The target is an MmcQ/YjbR family DNA-binding protein from an Alphaproteobacteria bacterium.

Target sequence: MPSPADVRKIALALDGTTEVEHWGRPAFRTKKRIFAVIRPDGLYLHLPPERKEFLFKAAPQTFVKFMWGKTAEVIVQLGRISARELTALIREAWKSAAPSPKPPKKRVSSARNRRAPG

Starting nanobody, numbered sequentially along the chain: QVQLQESGGGLVQAGGSLRLSCAASGTDFSILIMGWYRQAPGKERELVAGIYGRSNPFYADSVKGRFTISRDNAKNTVYLQMNSLKPEDTAVYYCAVLVVLEGTGPDIETYWGQGTQVTVSS

Backbone model:
Amino acid sequence: MPSPADVRKIALALDGTTEVEHWGRPAFRTKKRIFAVIRPDGLYLHLPPERKEFLFKAAPQTFVKFMWGKTAEVIVQLGRISARELTALIREAWKSAAPSPKPPKKRVSSARNRRAPG
Amino acid sequence: QVQLQESGGGLVQAGGSLRLSCAASGTDFSILIMGWYRQAPGKERELVAGIYGRSNPFYADSVKGRFTISRDNAKNTVYLQMNSLKPEDTAVYYCAVLVVLEGTGPDIETYWGQGTQVTVSS
């Protein structure tokens, strides 16, 4: 069962990530933005809107909706998620906050998806 | 490294039924969510139903009570039983599988089927 210490270990292993204080809480950011905040009520992750909507519907006890004005934010319940799933979600949040190099031209995604040869 | 195989679409009269299936195969992944989206002409793609983990189904409000999603975990196959179909259900239905990829770092990816047409005539 993941702990706040596990979150710190995962987040600080990600390139360009530093720990800062955010309203008295540990937070993890890149130069672009904060992507995770350890809160008393769980882990805030900055995720794309379509991802958040999917998670709220799929597992509302694990991915709790927190309303910030009119915007829904996701708070992850660490006691209800596996370490592997948590790591993958933290990495997704971090990818959205990673520095944006000059984007390459988009390609068909077969190589990035690493599909097995059929 | 995930391949999806969809089947089951077609043309049906209002009030009829269809069953869609989607099988996921490949190596070095675990499945977090399997489900279905749909897109009607001129509309945005919308969630229909899915299964979180091994057995936790969820549904869009517009299909609750009419559609049933199920999963054969041994075959990594999801089924969508669509009953009491209405013309408003006409759309291309896309299997969507959210996976955690194994390897150097666990990454989350969504794989999409190529889509299957469902047409409900009045």

All structures and binding effects here are computed, not measured in the laboratory.

The first design changes P to I at position 106, in CDR3, and the predicted advantage goes to the variant. The proline lay against target T87, with a backbone hydrogen bond to R91, whereas the isoleucine finds no lasting partner. The nanobody resettles, its I33 reaching target R51 and its Y37 trading target F54 for E50, so the gain may be indirect. This becomes the parent sequence, the best so far, on which further substitutions are made.

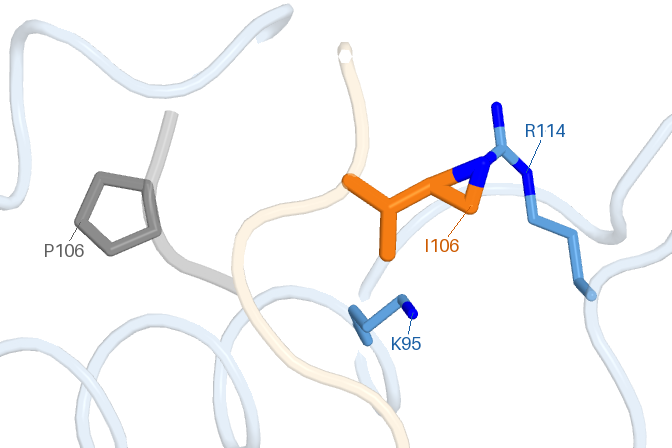
P to I at position 106 near target K95 and R114, with the old side chain gray, the new one orange and target residues blue. Throughout, dashed lines are the polar contacts of just the one model drawn; the text follows the consensus of the predictions, so the two can differ.

According to the prediction, I to L at position 108 binds far worse than the parent sequence. This CDR3 isoleucine rests on target A88 and R91, and its backbone hydrogen-bonds to K95. With leucine, no reliable complex emerges. Both are equally large and greasy, so the helix surface probably selects for shape.

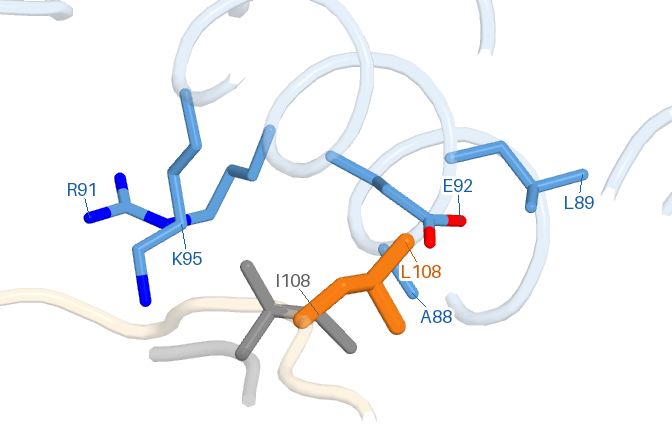
I to L at position 108, with target A88, R91 and K95.

Combining G to F at position 35 with I to S at position 108 yields a much looser predicted binder, with no dependable placement. Binder G35, in CDR1, only grazes target F54, and a ring there may find no room, while serine removes the hydrophobic bulk against target A88 and R91. Either could be responsible.

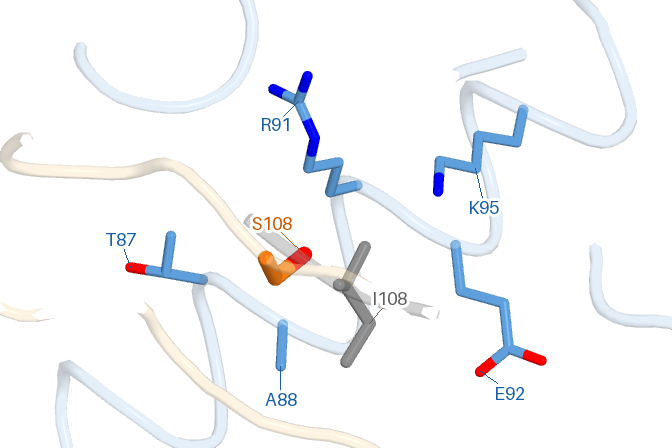
I to S at position 108, with target A88, R91 and K95.

With Y to S at position 52 and T to S at position 110, we likely have a far poorer binder. The CDR2 tyrosine covers target F54, L55, A58 and F63 and hydrogen-bonds to E85, all a long reach for serine. The CDR3 threonine hydrogen-bonds to target R51 and E92, and serine keeps its hydroxyl but not its methyl. The docking becomes uncertain, and the effects cannot be separated.

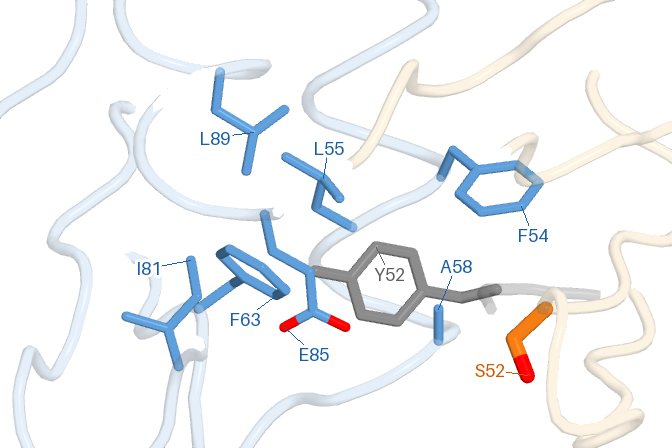
Y to S at position 52, with target F54, A58, F63 and E85.

As for G to V at position 50, the modelled binding ends up far worse, without a convincing complex. This CDR2 glycine just brushes target F54. I suspect that its lack of a side chain lets the target helix come close.

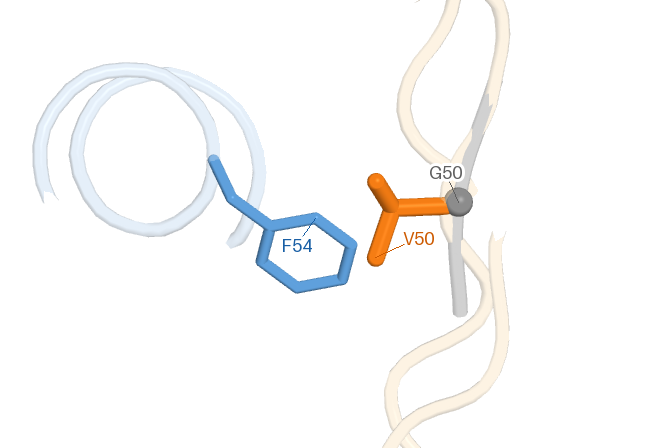
G to V at position 50, with target F54.

Set I to V at position 33 against the parent sequence, and the prediction strongly favors the parent. The CDR1 isoleucine leans on target R51 and F54. Valine is just one carbon smaller, yet cannot be docked reliably, suggesting that the extra reach matters.

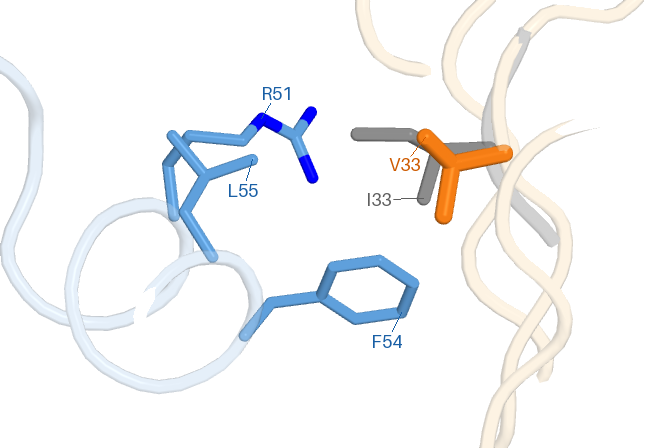
I to V at position 33, with target R51 and F54.

Next door, L to I at position 32 is predicted to bind about as well as the parent sequence. Either side chain touches target E85, although the nanobody moves and its I108 loses the backbone hydrogen bond to target K95. This site seems less particular about branching than position 108. The parent stays.

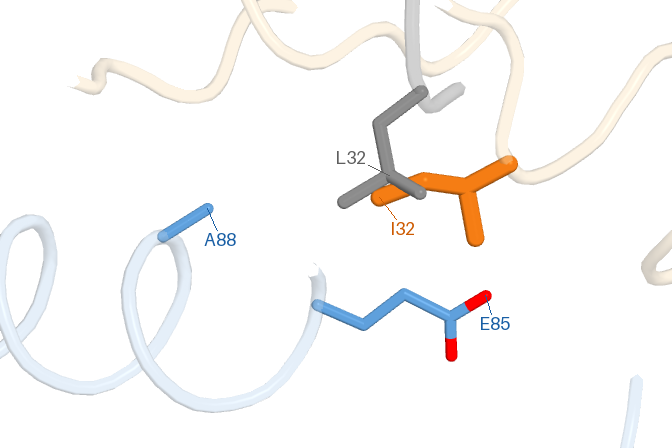
L to I at position 32, with target E85 and A88.

Substituting F to Y at position 58, in CDR2, yields a much tighter predicted binder. Phenylalanine touched target F54, K57 and A58, while tyrosine keeps only K57. As the nanobody repositions, its I33 leaves target R51 for L55 and A58, and its Y37 returns from E50 to F54. The hydroxyl has no evident hydrogen-bond partner, so the benefit may lie in this more hydrophobic seating. The substitution is carried forward.

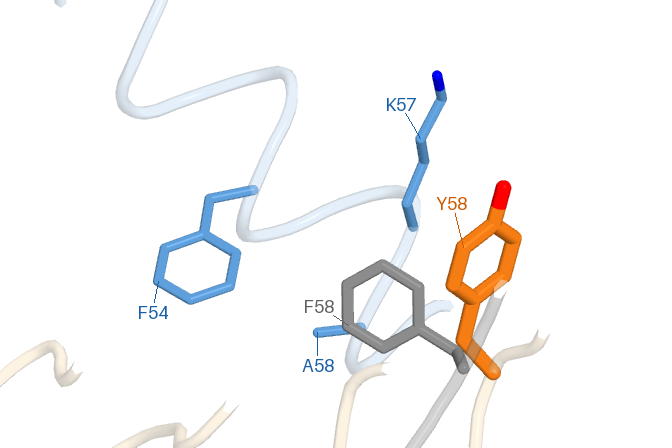
F to Y at position 58, with target F54, K57 and A58.

Y to D at position 58 likely makes a far poorer binder than this new parent sequence. One might expect aspartate to pair with target K57, but it leaves the lysine and touches P60 as the binder moves. A ring lying along the lysine's aliphatic stem apparently serves better than a short acid.

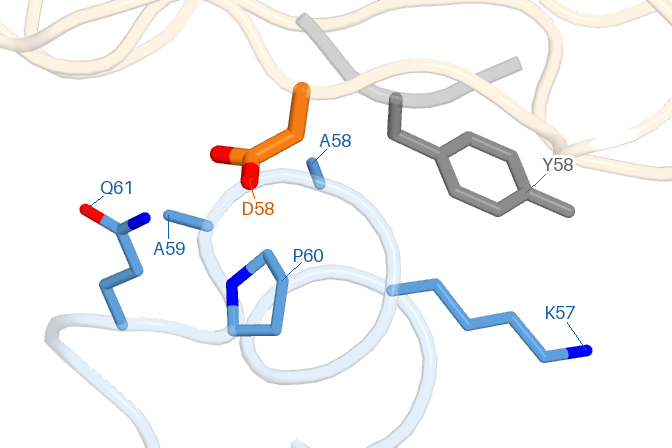
Y to D at position 58, with target K57 and P60.

As for Y to F at position 58 together with V to I at position 100, predicted binding ends up much worse. Phenylalanine regains target A58, and the CDR3 isoleucine extends from target A88 to R84 and E85. However, binder I33 loses target L55, and binder Y52 loses target T62 and a hydrogen bond to the R80 backbone. Undoing the tyrosine could account for this, so isoleucine cannot be judged separately.

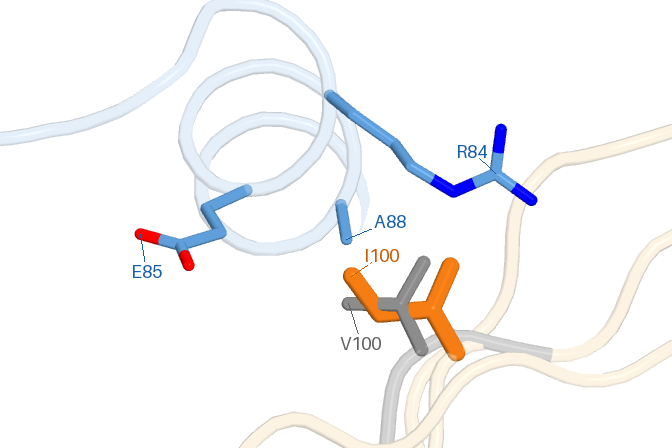
V to I at position 100, with target R84, E85 and A88.

For Y to R at position 52, the computed advantage lies with the variant. Arginine gives up target F63 but keeps A59, T62 and the hydrogen bond to the R80 backbone. It also hydrogen-bonds to T62 and turns the hydrogen bond with E85 into a salt bridge. Binder L32 now reaches target F63, and binder I33 reaches A59. A long, positive donor seems well matched to this cluster of oxygens, and R52 joins the parent sequence.

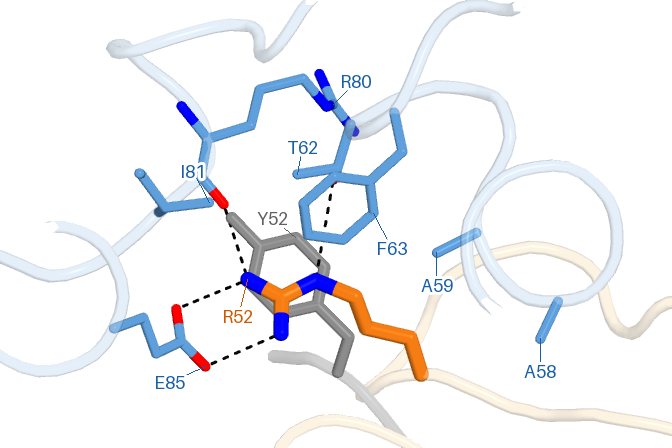
Y to R at position 52, with target T62, R80 and E85.

According to the prediction, E to W at position 102, in CDR3, makes little difference. Glutamate both lies against target R84 and forms a salt bridge with it, while tryptophan keeps only the packing. Either the charge pair is worth little or the ring compensates. The parent is unchanged.

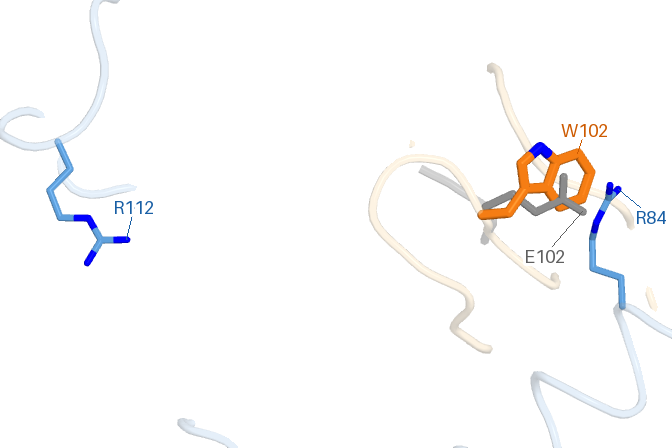
E to W at position 102, with target R84 and R112.

Applying I to F at position 106 and Y to I at position 111 yields a predicted binder roughly equivalent to the parent sequence. By now binder I106 sits on target T87 and A88. Phenylalanine adds R84 but loses the backbone hydrogen bond to R91, which instead engages binder G105 and D107. Neither residue at position 111, also in CDR3, holds onto the target. The exchanges may cancel, and neither substitution is kept.

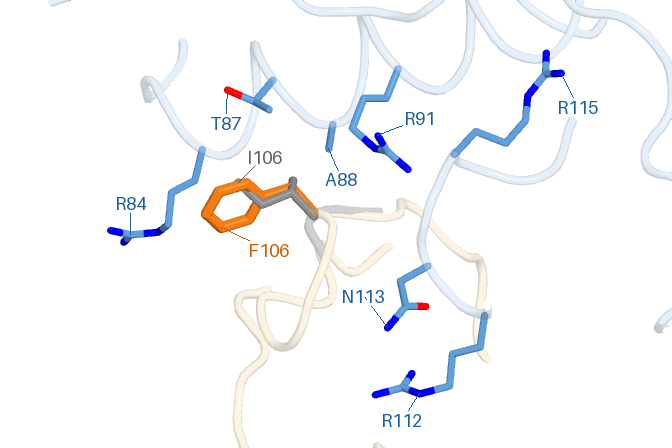
I to F at position 106, with target R84, T87, A88 and R91.

The design with G to L at position 50 and T to W at position 104 is likely a far poorer binder, and has no trustworthy docking. Binder G50 now skims target A58, while T104 in CDR3 makes no persistent contact. Crowding at position 50 would agree with the valine result, though tryptophan may contribute.

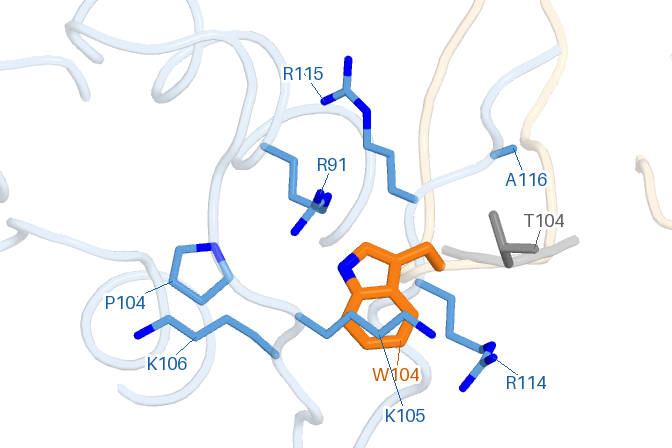
T to W at position 104, with target R91, K105 and R114.

As for E to L at position 102 with G to P at position 105, the binder is predicted to end up binding better. Leucine drops the salt bridge but stays against target R84, and proline meets target R91 where glycine had no regular contact. Binder I106 gains R84 and loses its backbone hydrogen bond to R91. Nonpolar contact with the arginine stems and a stiffer CDR3 could both help. The pair is carried forward, with the credit unassigned.

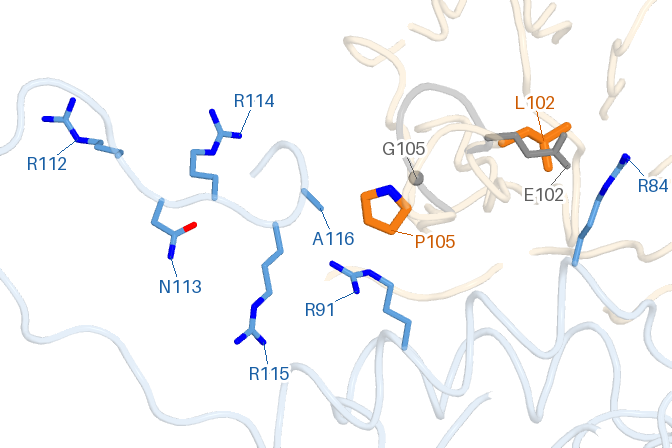
E to L at position 102 and G to P at position 105, with target R84 and R91.

Comparing T to R at position 110 with the parent sequence, the prediction favors the parent by a wide margin. Threonine hydrogen-bonds to target R51. Arginine would bring bulk and like charge to that spot, which may be why no credible complex forms.

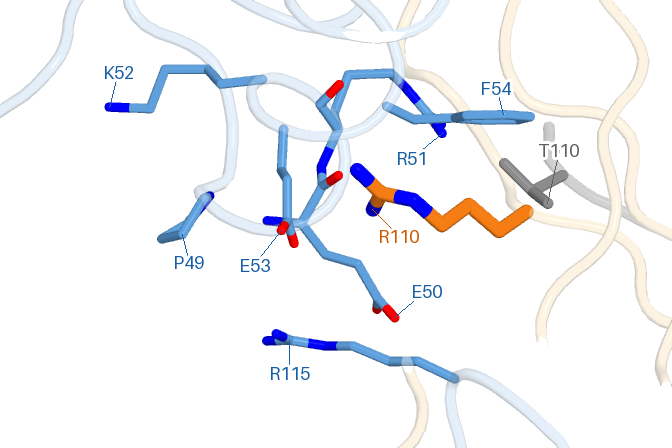
T to R at position 110, with target E50, R51 and K52.

L to Q at position 98, in CDR3, is predicted to bind far worse, again with uncertain placement. Leucine nestles against target R51 and F54, and a polar amide is probably a poor partner for the arginine's stem and the aromatic ring.

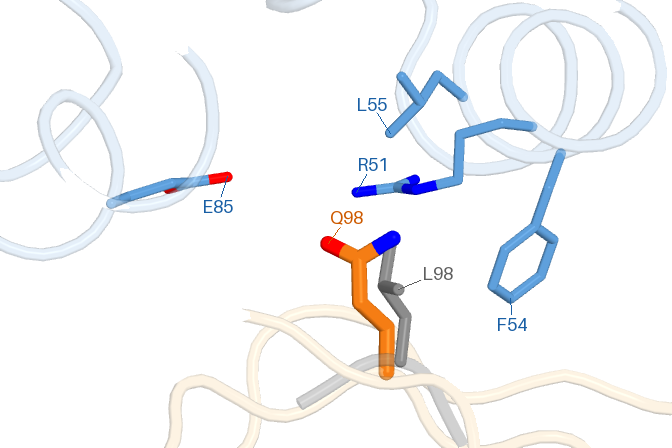
L to Q at position 98, with target R51 and F54.

The best design overall therefore carries R52, Y58, L102, P105 and I106. It docks confidently and is predicted to bind far better than the starting nanobody.

Final sequence: QVQLQESGGGLVQAGGSLRLSCAASGTDFSILIMGWYRQAPGKERELVAGIRGRSNPYYADSVKGRFTISRDNAKNTVYLQMNSLKPEDTAVYYCAVLVVLLGTPIDIETYWGQGTQVTVSS

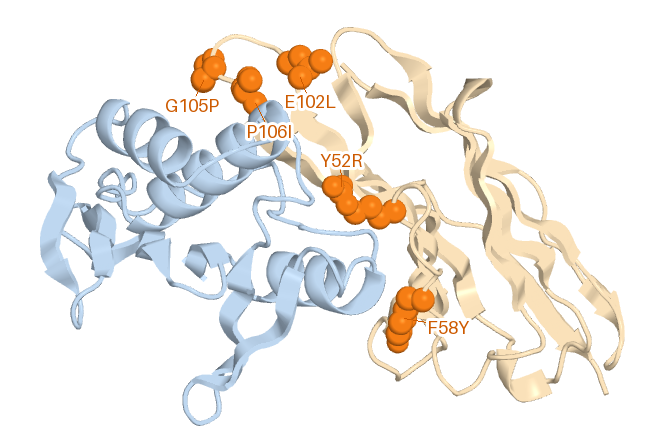
The final complex, with the target pale blue, the binder pale orange and side chains that differ from the start as orange spheres.

The predictions favor a close, largely hydrophobic fit along two helical stretches of the target. Around target F54, they favor binder I33 and L98, supported by framework Y37 and L47, with glycine leaving room at position 50 and tyrosine at 58 lying against target K57. From target R84 to E92, they favor nonpolar CDR3 residues: V100, L102 and P105 as a pair, I106, and the particular shape of I108.

The polar anchors in the model are binder R52 with target E85 and the R80 backbone, binder T110 with target R51, binder D107 with target K95, and framework R45 with target E50, though D107 and R45 are never varied. Binder positions 32 and 102 tolerate some change. The predictions argue against bulk at 50, a shorter side chain at 33, a polar amide at 98, leucine at 108, aspartate at 58 and arginine at 110.